# Side chains at a minibinder's interface with AVIToxin-VAR1

AVIToxin-VAR1 is a small, cysteine-rich venom protein from the lace monitor, Varanus varius. The site considered here lay mostly on loops, one near its N-terminus and another bearing tryptophan and isoleucine side chains.

Target sequence: AVITGACDKDLQCGEGMCCAVSLWIRSIRICTPLGSSGEDCHPLSHKVPFDGQRKHHTCPCLPNLVCGQTSPGKYKCLPEFKNVF

Starting binder, 92 residues: RRRIRRRIRRRIRRIRRRLLYILYIIKYIYEYLVDYVEKNLKYVFRKREEGEEEGMEEAERLYEFNNKIIKILQKYHPIYQIPKKLIKILSQ

Predicted complex (target, then binder):
């Protein structure tokens, strides 16, 4: 069943979410929306669904976005293609 | 004037000790609730994995209750960090 609060695994969360570490209570994980355009991301985040325990508070980017470097040490969710076809 | 300053210093030390005590209580309560939530969630997730229908309604109510506690803990997390930091400074 799909849940929207505390979670243990990505599969428990609904579409467009991952089970990320709570920013403030690092011992728990919370269903968190995938990164939308321009949001911060972690380049080493596992794709959804991840069977293990995520260690970061950010989720991977939405499927149509990639986690790209915008400056040294700074990564954001960016469009993968600018010219389709 | 020296005697007044000495009395002020003693009062400050008393207030400091009382503040430390209050800060330790706040820290204990916050950490206790975090542990409580962690244990309850382990139970709920285990119950879901087993798929037993007996007790599932109770487990789901416990889940919703603990989600409310999590929201409270997240809201007051900055306040918890203040007591933790102050205890370190005041205990030097």
């Amino acid at each position: 069943a799909v849940i929207t609060g505390a979670c243990d695994k990505d599969l428990q969360c609904g579409e467009g979410m991952c089970c990320a570490v709570s920013l403030w209570i690092r011992s728990i994980r919370i269903c968190t929306p995938l990164g939308s355009s321009g949001e911060d991301c972690h380049p080493l985040s596992h794709k959804v669904p991840f069977d293990g325990q995520r260690k970061h508070h950010t989720c991977p980017c939405l499927p149509n976005l990639v986690c790209g470097q915008t400056s040294p040490g700074k990564y954001k969710c960016l469009p993968e293609f600018k010219n389709v076809f | 004037r020296r005697r007044i300053r000495r009395r002020i210093r003693r009062r400050i030390r008393r207030i400091r000790r009382r503040l430390l005590y209050i800060l330790y209580i706040i820290k204990y309560i916050y950490e206790y609730l975090v542990d409580y939530v962690e244990k309850n969630l382990k139970y709920v997730f285990r119950k879901r994995e087993e798929g037993e229908e007996e007790g599932m309604e109770e487990a789901e109510r416990l889940y919703e209750f603990n989600n409310k506690i999590i929201k409270i803990l997240q809201k007051y997390h900055p306040i918890y960090q203040i007591p933790k930091k102050l205890i370190k400074i005041l205990s030097q």

All structures and effects described here came from computation, and none was measured experimentally.

The binder met the site with two helices. From the first, V34, E38, L41 and F45 reached target residues A6 to D8, I25, S27 and I28. From the second, Y63, N67, I70, L73, Q74 and H77 reached target I3, A6, W24, I25 and I28. Each variant was made from, and compared with, the parent sequence, meaning the best design up to that point.

## The contact face and its surroundings

The first variant was L20I/V34I/Y76L. Binder V34, on the first helix, rested against target I25, while L20 and Y76 had no steady partner. Its predicted affinity came out about even with the parent sequence, which was retained. The variant could not be placed reliably on the target, so the fit of the larger isoleucine at 34 remained unknown.

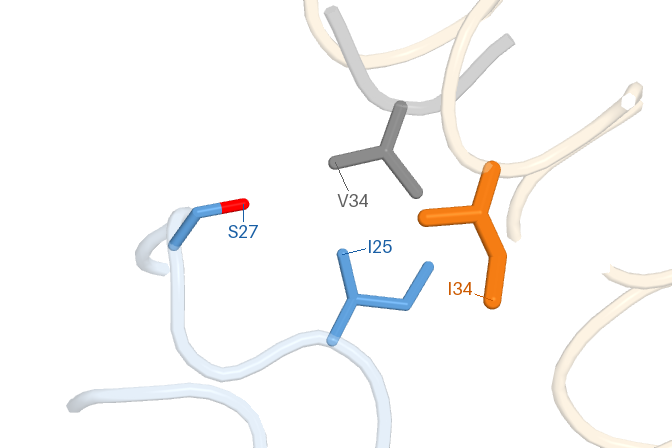
V34I beside target I25 and S27, with the old side chain gray, the new one orange and target residues blue. Throughout, dashed lines are the polar contacts of just the one model drawn; the text counts only contacts that most of the models share.

R48I/A59V/K71F put more hydrophobic residues on both helices. Binder R48 had only grazed target I3, and A59 and K71 had made no lasting contact. The modelled interaction benefited greatly, and this variant became the parent sequence. None of the new side chains touched the target steadily, although binder Y63 now lay against target G5. These contacts did not explain so large a gain, and no single change could be credited.

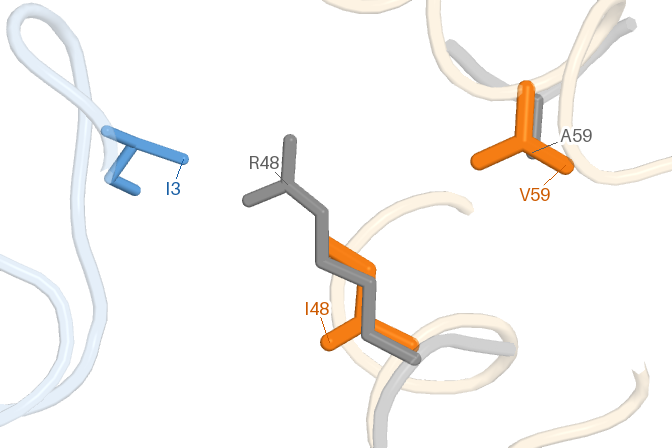
R48I and A59V, shown with target I3.

## Side chains facing the target's loops

Y63F/N67L/Q74F removed polar groups from the second helix. Binder Y63 had leaned on target I3, G5 and A6 and hydrogen-bonded to the backbone of G5 and A6. N67 had also bonded to the A6 backbone, while Q74 had bonded to target S22 and touched W24 and I25. The predicted effect on binding was strongly unfavorable, and the variant was dropped. No dependable complex emerged. Backbone groups need polar partners when buried, so losing those partners was a plausible cause.

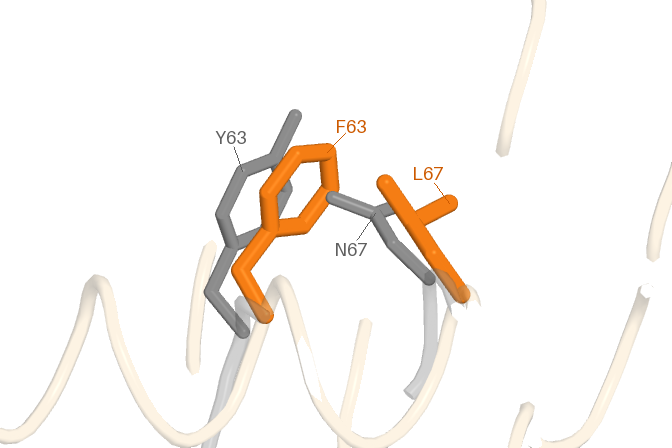
Y63F and N67L, with the old binder laid onto the new pose and no target residue near enough to draw.

In E38M/L41I/I70V, the changes fell on both helices. Binder E38 had hydrogen-bonded to target S27, L41 had touched A6, and I70 had touched I28. Predicted binding moved sharply downward, so the parent sequence stayed. The new arrangement was uncertain, but methionine could not have reproduced glutamate's hydrogen bonding, and the reshaped aliphatic residues may have fitted less well.

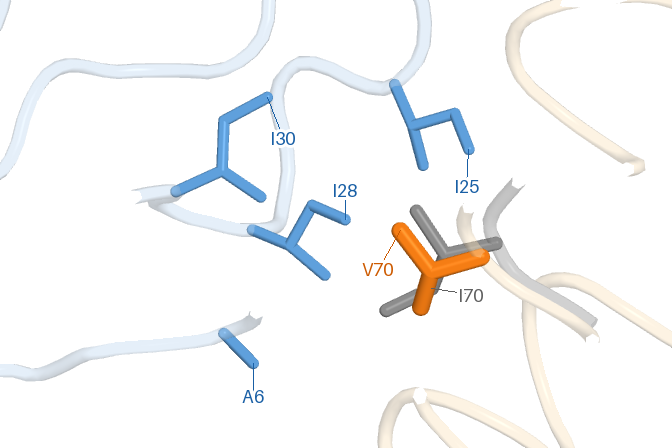
I70V among target A6, I25, I28 and I30.

## Outlying positions on the second helix

M56A/Q81K/K85Y changed binder residues that had no regular contact with the target. It seemed to leave predicted affinity intact and was not kept. The replacements also stayed clear of the target. Binder Y80 gained contact with target W24, while Y63 lost its packing and hydrogen bond with G5, suggesting that these shifts were minor or offset one another.

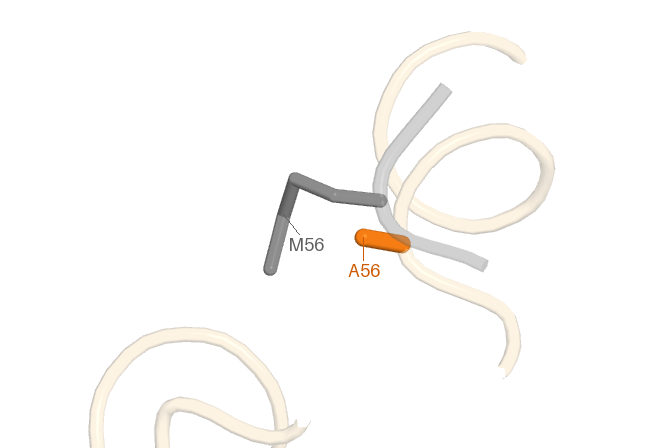
M56A, with no target residue close enough to draw.

## Aromatic positions and their neighbors

Y63L/I70M/H77F altered the second helix where Y63 had met target I3, G5 and A6, I70 had met I28, and H77 had met W24. Its computed affinity came out far behind the parent sequence, and it was discarded. Its position on the target was unresolved. Leucine, like the earlier phenylalanine, lacked the hydroxyl of Y63, a possible common cause, although other changes accompanied both.

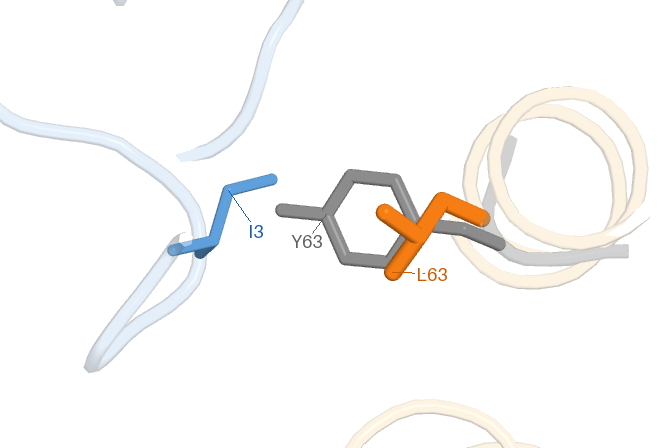
Y63L near target I3, with the old binder superimposed on the new pose.

F45A/I70L/H77F changed the same partners of target I28 and W24, along with first-helix F45, whose ring had covered target A6, C7 and D8. The predicted interaction suffered heavily, and the parent sequence stood. There was no trustworthy pose to inspect. Alanine was probably too small to replace the ring, but H77F, shared with the previous variant, was also a suspect.

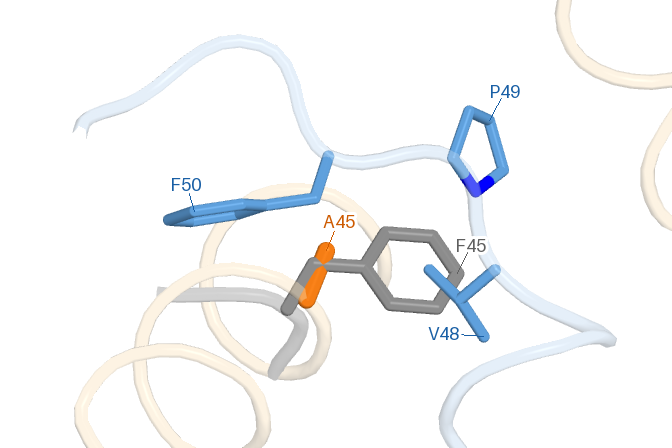
F45A with target V48, P49 and F50, the old binder laid onto the new pose.

E49K reversed the charge of a first-helix residue that had brushed target K9. Its expected effect on binding was essentially null, and it was not adopted. The lysine found no steady partner, binder Y63 lost its contacts with target G5, and Q74 lost I25. Any attraction between binder E49 and target K9 had apparently contributed little.

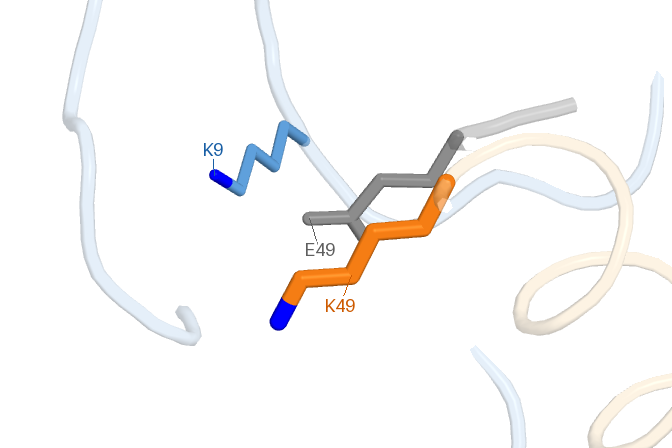
E49K beside target K9.

## The middle and end of the second helix

I70L/P83A/K85Y combined a change at binder I70, which had rested on target I28, with two at positions lacking steady contacts. Predicted binding moved slightly upward, making this the parent sequence. L70 still touched I28, and binder E38 now did too, while Y63 lost its packing on target G5 and Q74 lost I25. Leucine and alanine generally suit helices better than isoleucine and proline, so a steadier helix was one possible reason. Leucine at 70 was evidently tolerated, pointing to the other changes in F45A/I70L/H77F as the likelier trouble.

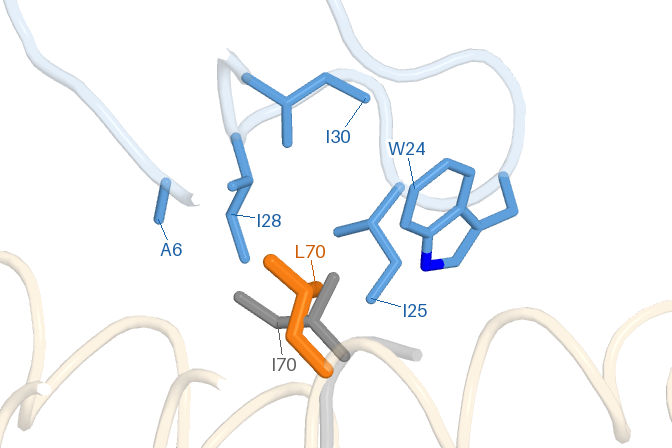
I70L among target A6, W24, I25, I28 and I30.

Y80H replaced a binder tyrosine that had no persistent target contact in the parent sequence. The modelled interaction benefited, and the change was carried forward. H80 made no steady contact either, but binder E38 and L70 gained target I25, F71 gained G5, and L73 loosened from I25. The gain belonged to this single change and was probably indirect, perhaps through a shift in how the helices sat.

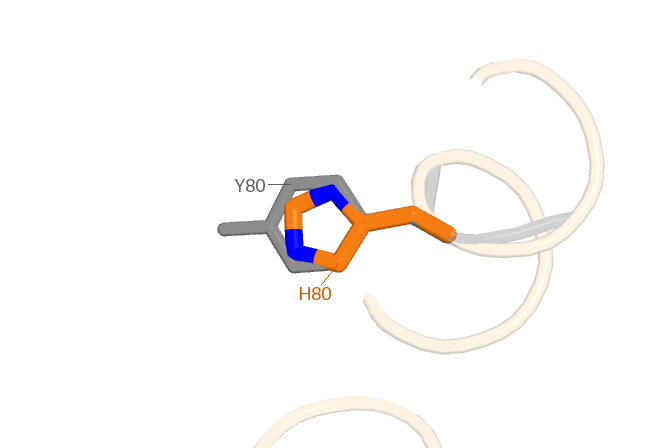
Y80H, with no target residue within drawing distance.

## Around target A6 and the W24 to I28 stretch

E38H changed the first-helix glutamate that had lain against target I25 and I28 and hydrogen-bonded to S27. Predicted affinity came out roughly level with the parent sequence, so E38 stayed. Histidine touched S27 and preserved the hydrogen bond. Binder V37 picked up target I28, while E49 came near the like-charged target D8. Position 38 therefore appeared able to do without its negative charge when hydrogen bonding remained.

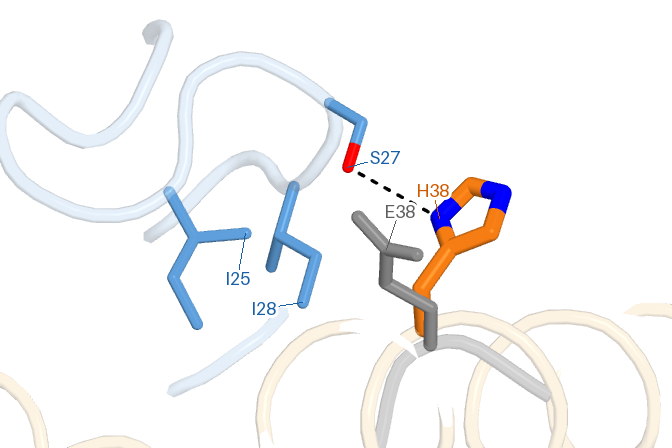
E38H with target I25, S27 and I28.

F45N/Y63Q/L70I replaced the binder rings that had covered target I3 and A6 to D8. It also changed L70, which by then touched target A6, W24, I25 and I28 and made a backbone hydrogen bond to W24. The computed effect on binding was very unfavorable, and the variant was set aside. No reliable placement was found. Because isoleucine had served at 70 in earlier parent sequences, trading broad rings for small amides seemed the likelier main cause.

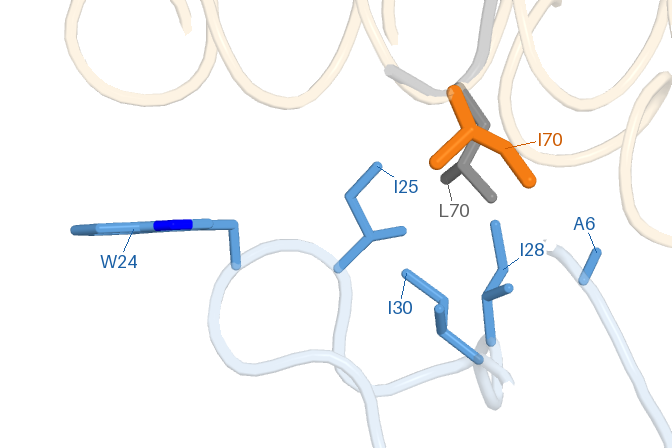
L70I surrounded by target A6, W24, I25, I28 and I30.

Q74A shortened a second-helix residue that had rested on target W24. The change seemed to leave modelled affinity about where it was, and Q74 was retained. Alanine still touched W24, suggesting that the atoms nearest the helix supplied the useful contact and that the amide was dispensable here.

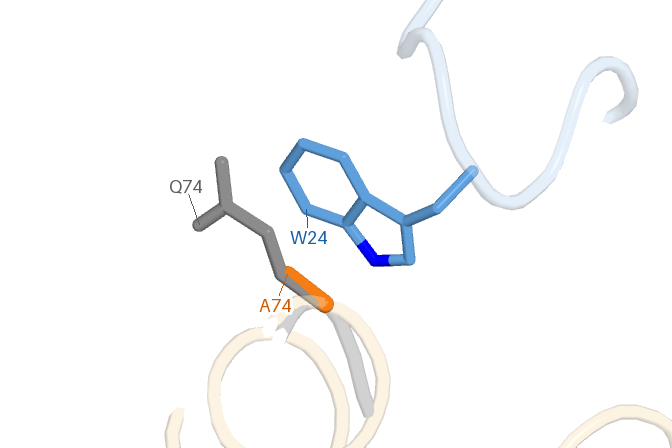
Q74A next to target W24.

In F45M/L70N/L73M, binder F45 had covered target A6 to D8, L70 had spanned A6, W24, I25 and I28, and L73 had only skimmed W24 and I25. Predicted binding went steeply downward, and the changes were not kept. The resulting geometry was too uncertain to read. A polar asparagine probably suited the hydrophobic surroundings of position 70 poorly, though losing the F45 ring could also have mattered.

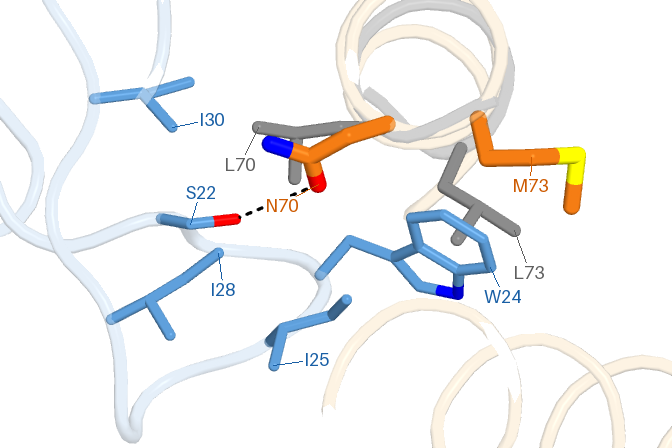
L70N and L73M with target S22, W24, I25, I28 and I30, the old binder overlaid on the new pose.

N67M replaced the second-helix asparagine that had hydrogen-bonded to the backbone of target A6. Its predicted affinity came out behind the parent sequence, and N67 stayed. Methionine lay against G5 and A6 without that bond. Binder F45 and L70 lost A6, and E38 traded packing on I25 for S27, while L73 regained I25 and H77 bonded to the W24 backbone. The new contacts apparently could not replace a polar link that helped seat the A6 loop.

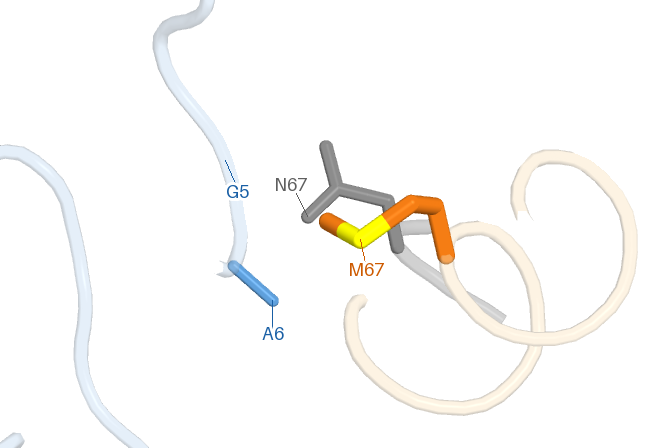
N67M beside target G5 and A6.

## The interface as a whole

The best design carried R48I/A59V/I70L/K71F/Y80H/P83A/K85Y. It was predicted to bind far better than the starting binder, with moderate confidence in its modelled interface.

Final sequence: RRRIRRRIRRRIRRIRRRLLYILYIIKYIYEYLVDYVEKNLKYVFRKIEEGEEEGMEEVERLYEFNNKILFILQKYHPIHQIAKYLIKILSQ

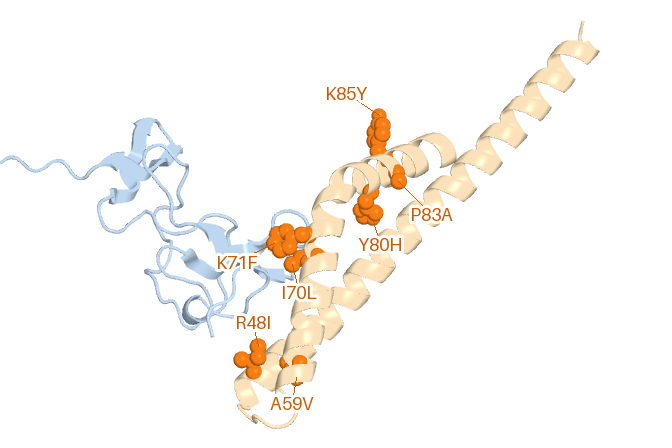
The final complex, with the target pale blue, the binder pale orange and side chains that differ from the start as orange spheres.

The predictions favored a hydrophobic face with polar groups placed against the target's backbone. On the binder, that meant an aromatic F45 over target A6 to D8, Y63 and N67 bonding to the backbone around A6, and an aliphatic residue at 70, finally leucine, among A6, W24, I25 and I28. Binder V34, L41, F71 and H77 completed the face. Position 38 accepted glutamate or histidine as a partner for target S27, and alanine sufficed at 74 against W24.

The predictions disfavored methionine in place of the N67 amide. They also disfavored combinations that removed the F45 ring or the Y63 hydroxyl, or made position 70 polar, although those changes were never tested alone. Finally, they rewarded some changes outside the direct contacts, most clearly histidine at binder position 80.